Edits to a minibinder against bacterial xanthine phosphoribosyltransferase

The target is a bacterial xanthine phosphoribosyltransferase.

Target sequence: MSYNAEKYVTWDEIQGRCLELARQILQTGKTYKKILVITRGGMFPAGILARELDIRHIETVCIDTYDTQTRKEPVLLKTPAVDYTQDVLVVDDLVDTGATLKMLRSMLQDSLVVTIFAKPEGEALVDLYHEKIAQNVWVRFPWDTYRQYVKPLAHEARGDGRD

Starting binder sequence: MKEIIEIDMNKKTAKEFLEWVEKNNIKANAGMHQAEDGEFVVVVKSDEQDYDLSFKTIKEALDFKRKLKKII

Here is the predicted structure of the unmutated complex.
């Protein structure tokens, strides 16, 4: 399915949605001791959630996209240094198809997976998300844009325009 | 596109749903969010059928989701 609509998200909206998500996480009644961030998009909500939930132990799972001749696949670049089966809050910004979460499934079995947004194809792989977004909508996050999408500065310096 | 069964949940239907899932060894995934009308929806997706299970309070939805996660 191609995208036929865009949703631009502001920093203020991110802050508000993450605060509400933090309130819902507290209502689970469990205290989470660690955050596992799915990079890069998860880094932004994770900062807000870490502060509001008073969690200081933050680890990352570093994910990239490996292009094949037929499709893009998530590729694990880095795993966290410690076991993540207990009291772990897993944070991403958005789940689309859920490919990343499927890849990480064994690491996520006893965790709470949270995102700001979820699309239908992946929403059931996320324990708690703030808002459902239609599958064919392209979400434009404020960390990818300044008023509109722009490519990373490193791509301009190289002259190849990756992504 | 799969049809989604929408159910307004209460204590009785939540218990019945959990018993049904466990008895039939249903393989599914489940997520949760707050809908625009303010209710809390547990989204259950299986190979055969999808459900939107609506609860009036977050406490009811989270309790149900916790119990469901243990058996799917």

All structures, and every shift toward or away from binding, are computed predictions that no experiment has checked.

(1) The first variant makes the edits K12E and I71L in the starting binder, which serves as the incumbent. K12 lies in the binder's first helix and I71 in its second, and neither keeps steady contact with the target. By the model, the variant is far less likely to bind, and both edits are dropped. It has no reliable docked position. The contacts do not explain this, though a charge reversal or a reshaped hydrophobic side chain could affect the binder's own fold.

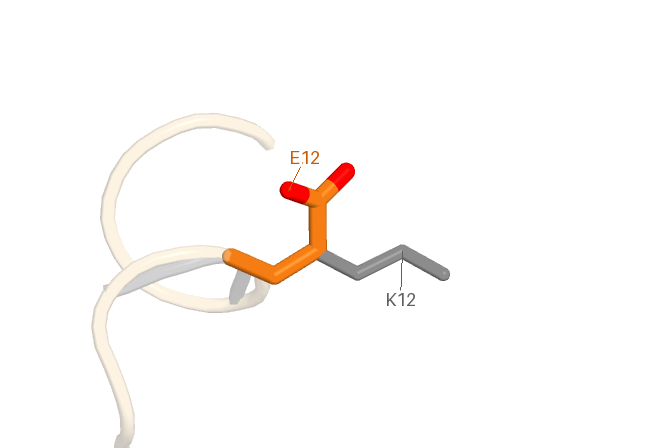
K12E is shown with the variant laid onto the incumbent's pose and no target residue near enough to draw; close-ups show the old side chain in gray, the new one in orange and target residues in blue. The close-ups each come from a single predicted structure, whose polar contacts are dashed; some don't hold up in repeat predictions, and the text doesn't count them.

(2) Next come N29V and R66N. N29, in the binder's second strand, rests against target A124 and L125, while R66, in the second helix, has no lasting contact. The model rates this variant much less likely to bind, so the incumbent stays. No dependable pose emerges. Replacing a polar amide with branched valine may spoil the fit at this end of the strand, but the effect cannot be separated from that of R66N.

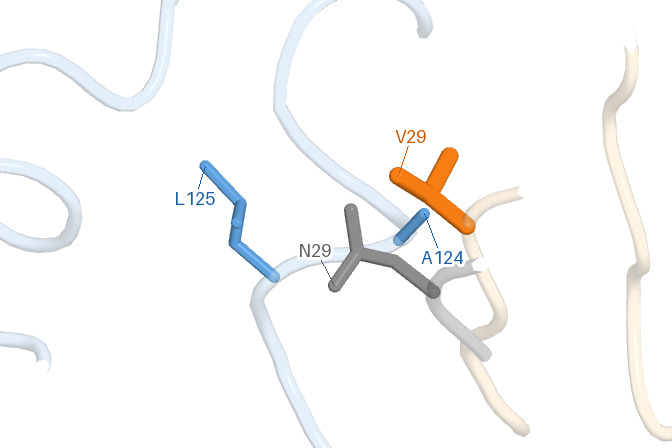
N29V is shown with target A124 and L125.

(3) This variant combines K45Y, I58V and K65T. K45, in the binder's third strand, hydrogen-bonds to the backbone of target P120, lies against E123 and A124, and forms a salt bridge with E123. In the second helix, I58 touches target Q24 and Q27, and K65 both packs against and pairs its charge with target D127. Binding becomes far less likely in the model, and the edits are discarded. The variant cannot be placed with confidence. Removing positive charges from beside acidic target residues while shortening a packing side chain plausibly costs too much, although no single edit can be blamed.

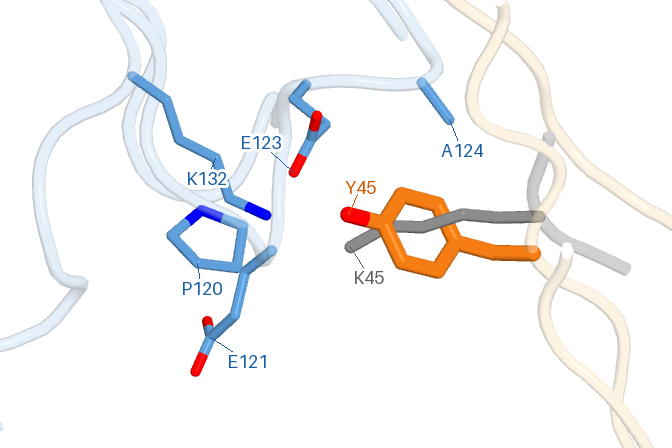
K45Y is shown with target P120, E121, E123, A124 and K132.

(4) F40W alters a residue in the binder's third strand that only grazes target Q24. The variant is more likely to bind, by the model, and becomes the incumbent. W40 now packs against Q24. The larger indole ring probably reaches across a gap that phenylalanine leaves open, offering a broad, flat surface to the glutamine side chain on the target's helix.

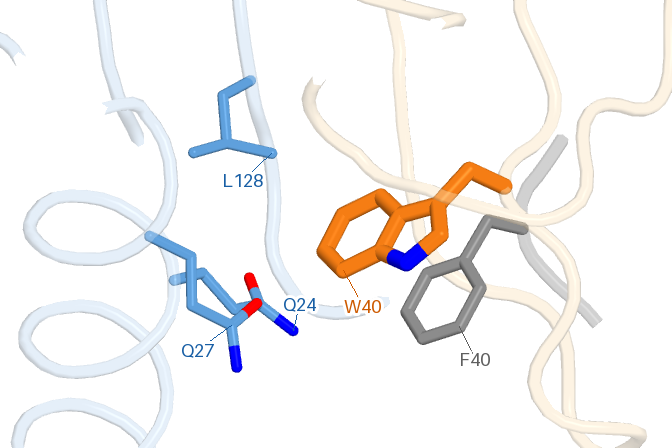
F40W is shown with target Q24, Q27 and L128.

(5) A30L enlarges a second-strand residue whose backbone hydrogen-bonds to the backbone of target A124. The model finds the result far less likely to bind, and A30 is retained. The variant has no well-defined pose. Leucine has the same backbone groups as alanine, so the likely problem is bulk, which may crowd either the interface or the binder's own core.

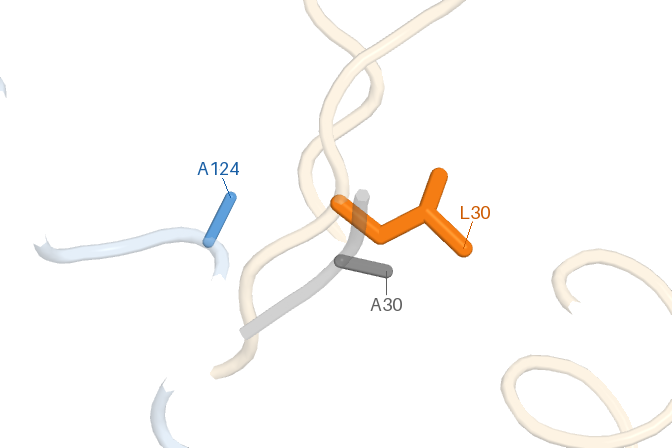
A30L is shown with target A124.

(6) G31S adds a side chain at the next position along that strand, where glycine lightly brushes target E123, A124, V126 and D127. The predicted likelihood of binding falls sharply, leaving the incumbent in place. S31 packs against target E123, but the binder shifts. A30 loses its backbone hydrogen bond, N29 leaves target A124 and L125, and K45 comes near the like charge of target K132. New contacts from I58 to target T28 and L128 do not make up for this. Even serine seems too large where the two backbones approach so closely.

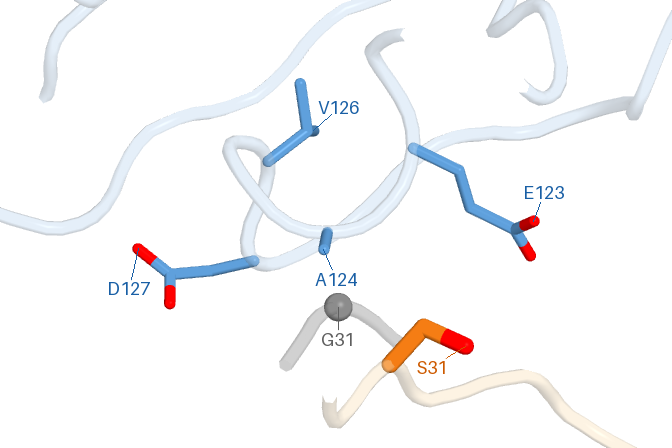
G31S is shown with target E123, A124, V126 and D127.

(7) K59H and K65A both fall in the binder's second helix. K59 has no steady partner, whereas K65 packs against target D127 and forms a salt bridge with it. By the model, the variant is about as likely to bind as the incumbent, and it is not carried forward. H59 hydrogen-bonds to the backbone of target Q27, and A65 makes no lasting contact. Either the new bond offsets the lost bridge or neither matters much, and in both readings lysine is dispensable at position 65.

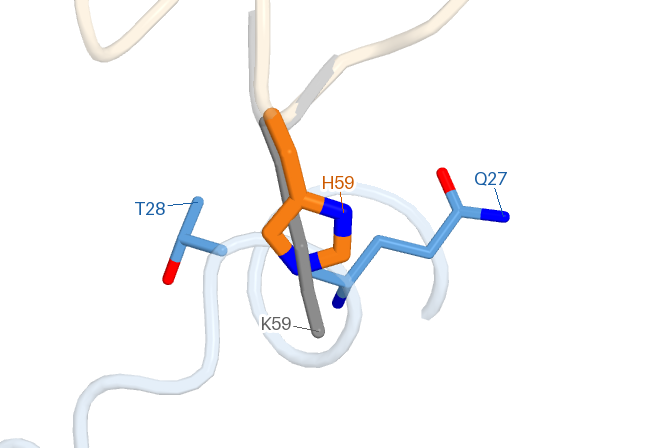
K59H is shown with target Q27 and T28.

(8) Q34N is paired with K59L. In the incumbent, second-strand residue Q34 hydrogen-bonds to target Q24, and K59 has no stable contact. This variant is less likely to bind, according to the model, and is set aside. N34 only skims target Q24, Y129 and H130, while L59 barely reaches target Q27. Asparagine keeps the amide but is a methylene shorter, which probably accounts for the missing hydrogen bond. The leucine may also contribute to the decline.

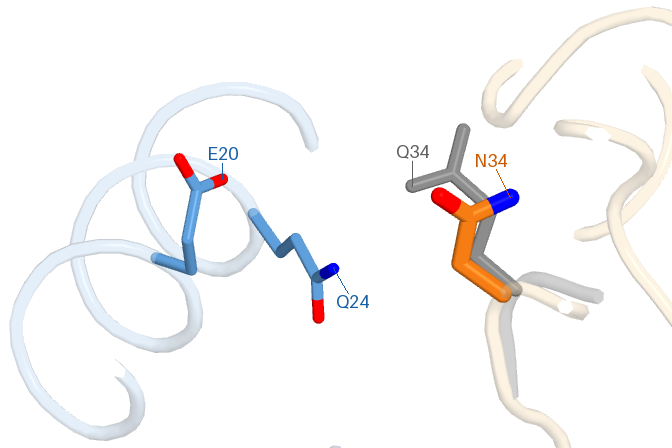
Q34N is shown with target E20 and Q24.

(9) The edits here are H33R and K65E. H33, in the binder's second strand, lies against target Y129, and K65 pairs with target D127. The model makes binding much less likely, and neither edit is kept. It finds no trustworthy pose. Glutamate would put a negative charge beside D127, and arginine would replace a ring with a positive side chain not far from target K132. Either repulsion could be responsible.

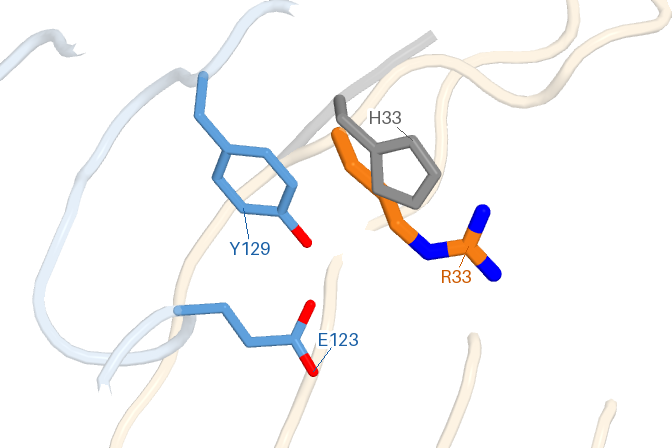
H33R is shown with target E123 and Y129, with the variant laid onto the incumbent's pose.

(10) K69G removes a side chain near the end of the binder's second helix that forms a salt bridge with target D127. On its own, this edit leaves the design far less likely to bind in the model, so K69 stays. G69 has no steady contact with the target. The lost charge pair is the simplest explanation, although glycine also tends to destabilize helices.

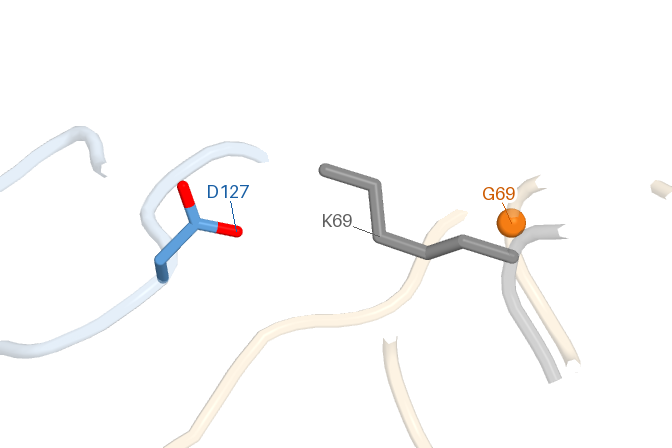
K69G is shown with target D127.

(11) This variant carries H33E, K65M and K69H. H33 contacts target Y129, and both lysines form salt bridges with target D127. Relative to the incumbent, its modelled chance of binding is far lower, and it is dropped. E33 still touches Y129 and gains a salt bridge with target K132. M65 packs against D127, but H69 hardly reaches it. Elsewhere, binder R66 pairs with D127 and hydrogen-bonds to the backbone of target S111, and I58 meets target T28. These additions do not rescue the design. The result fits a need for lysine at position 69, as variant 10 suggests, though the other edits may share the cost.

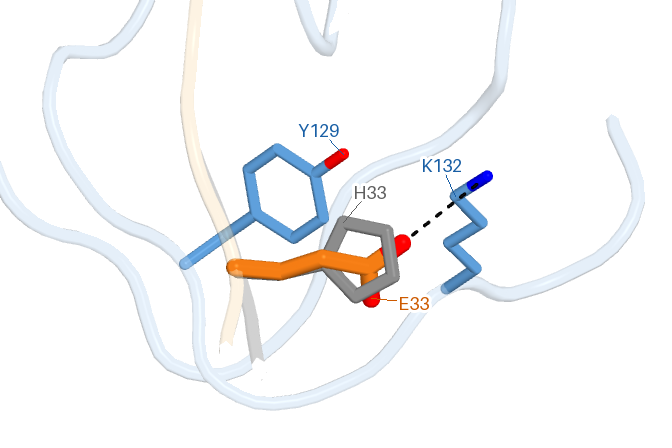
H33E is shown with target Y129 and K132.

(12) H33Y, W40P and K45L are introduced together. H33 rests on target Y129 and W40 on target Q24, while K45 engages target P120, E123 and A124. The variant is much less likely to bind, by the model, and the incumbent stands. No convincing docked arrangement results. Proline removes the indole and a backbone amide hydrogen, which may disrupt the third strand, and leucine can make neither of K45's polar interactions. With these changes present, little can be inferred about H33Y.

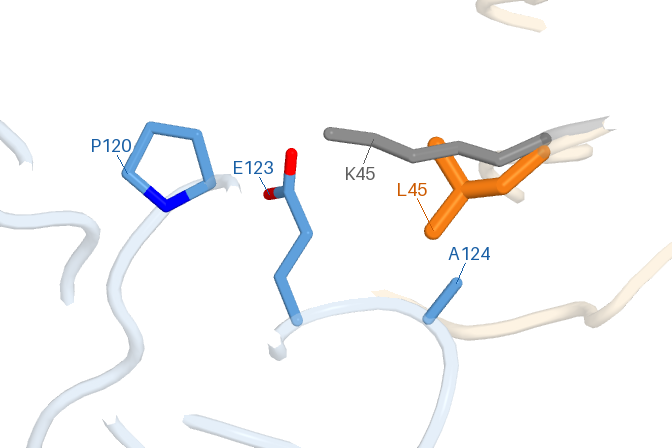
K45L is shown with target P120, E123 and A124, with the variant laid onto the incumbent's pose.

(13) N29K changes only the second-strand residue that lies against target A124 and L125. Binding is predicted to be far less likely, and asparagine is retained. K29 keeps those contacts but brings its positive charge close to target K102. Repulsion between the lysines is the probable cause. Since valine also fares poorly here, albeit with another edit in variant 2, the site may prefer a compact, neutral polar residue.

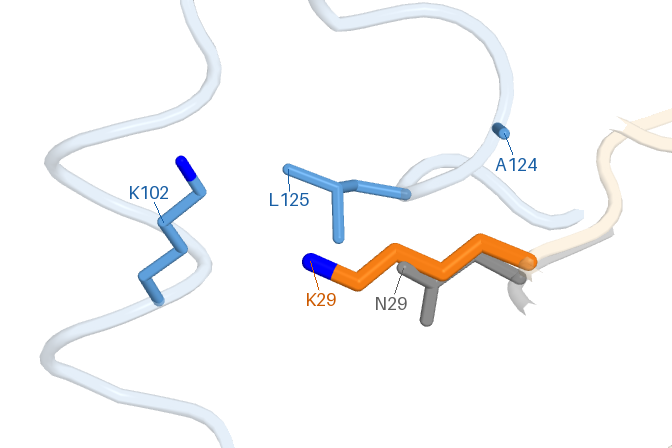
N29K is shown with target K102, A124 and L125.

(14) This variant combines H33Y, K65M and R66K. H33 touches target Y129, K65 packs and pairs with target D127, and R66 has no steady contact in the incumbent. The model judges it more likely to bind, and it becomes the incumbent, with all three edits joining W40. Y33 spans target Y129 and K132, and M65 keeps the packing against D127 without the salt bridge. Binder M32 and I58 also pack against target L128 and T28, respectively, while K66 sits near the like charge of target K30. The wider reach of tyrosine is a plausible source of the gain, with K69 still available to pair with D127, but no edit is isolated.

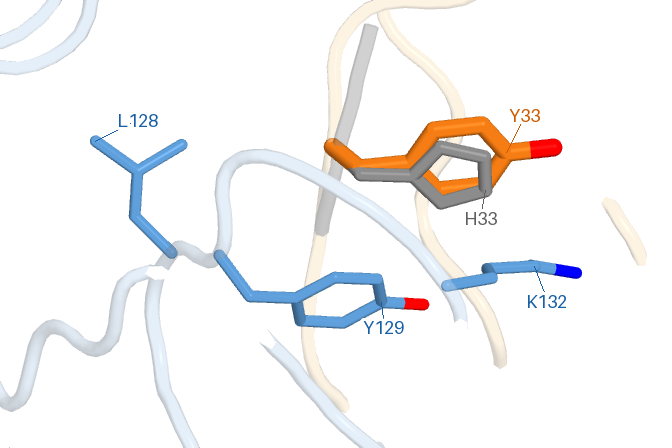
H33Y is shown with target L128, Y129 and K132.

(15) Y33M is combined with K59S. In the incumbent, Y33 lies across target Y129 and K132, and K59 now rests against target T28. The variant is less likely to bind, by the model, and is not adopted. M33 keeps Y129 but loses K132, and S59 only brushes target Q27 and T28. Both edits reduce packing, so the result is consistent with a useful aromatic ring at position 33 without proving it.

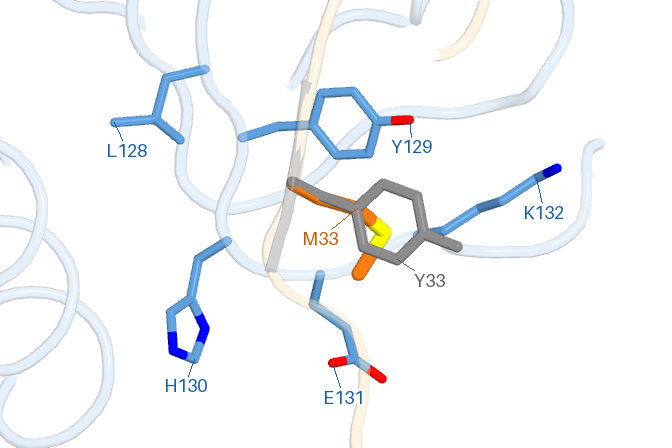
Y33M is shown with target L128, Y129, H130, E131 and K132.

(16) E16K and L62F lie in the binder's first and second helices, respectively. E16 has no steady contact, and L62 packs against target T28. By the model, this variant is more likely to bind, and it replaces the incumbent. F62 keeps T28 and extends to target L112, while K16 makes no lasting contact. W40 gains contact with target L128, although Q34 loses its hydrogen bond to target Q24. The added nonpolar packing probably outweighs that loss, but an indirect effect of E16K cannot be excluded.

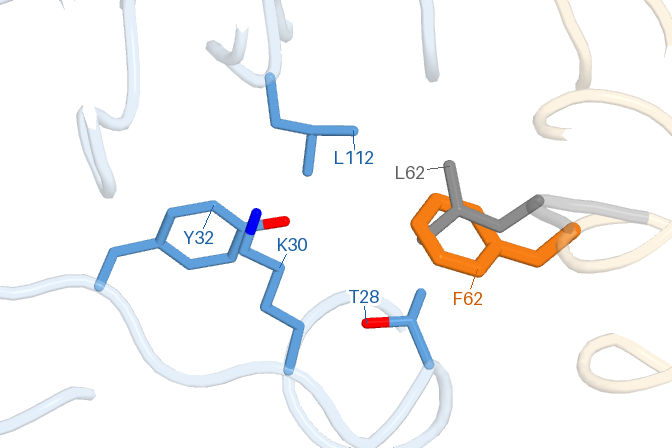
L62F is shown with target T28, K30, Y32 and L112.

Variant 16 is the best design overall and carries E16K, H33Y, F40W, L62F, K65M and R66K. The model rates it far more likely to bind than the starting design and is confident in its interface.

Final binder sequence: MKEIIEIDMNKKTAKKFLEWVEKNNIKANAGMYQAEDGEWVVVVKSDEQDYDLSFKTIKEAFDFMKKLKKII

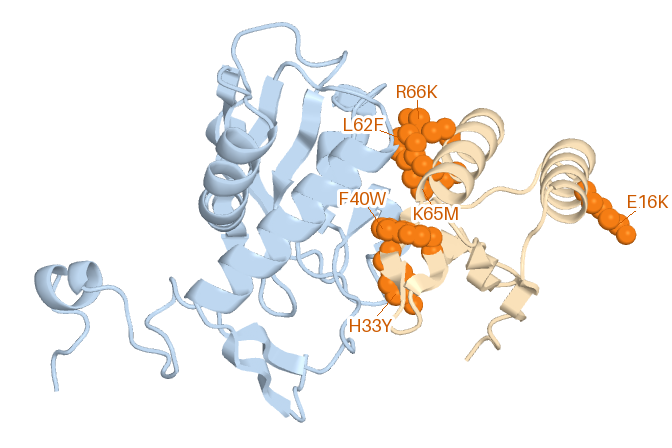
The final complex is shown with the target in pale blue, the binder in pale orange and the side chains that differ from the start as orange spheres.

The predictions favor a binder whose second strand lies close along the target, with the backbone of A30 bonded to target A124 and that of M32 to target D127 and Y129. This fit appears to need alanine at position 30, glycine at 31 and a neutral residue such as asparagine at 29. Around the strand, they favor large aromatic side chains: W40 against target Q24 and L128 and, on evidence from combined edits, Y33 against target Y129 and K132 and F62 against target T28 and L112. V43, I58 and M65 supply further packing on the target, against E123, Q24 and Q27, and D127, respectively.

The favored designs also keep K69 paired with target D127 and K45 with target E123, although K45 is never edited alone. Position 65 can do without its charge. The predictions argue against added bulk at positions 30 and 31, a positive charge near target K102 and the loss of K69, and less directly against an acidic residue facing target D127 or proline in the third strand.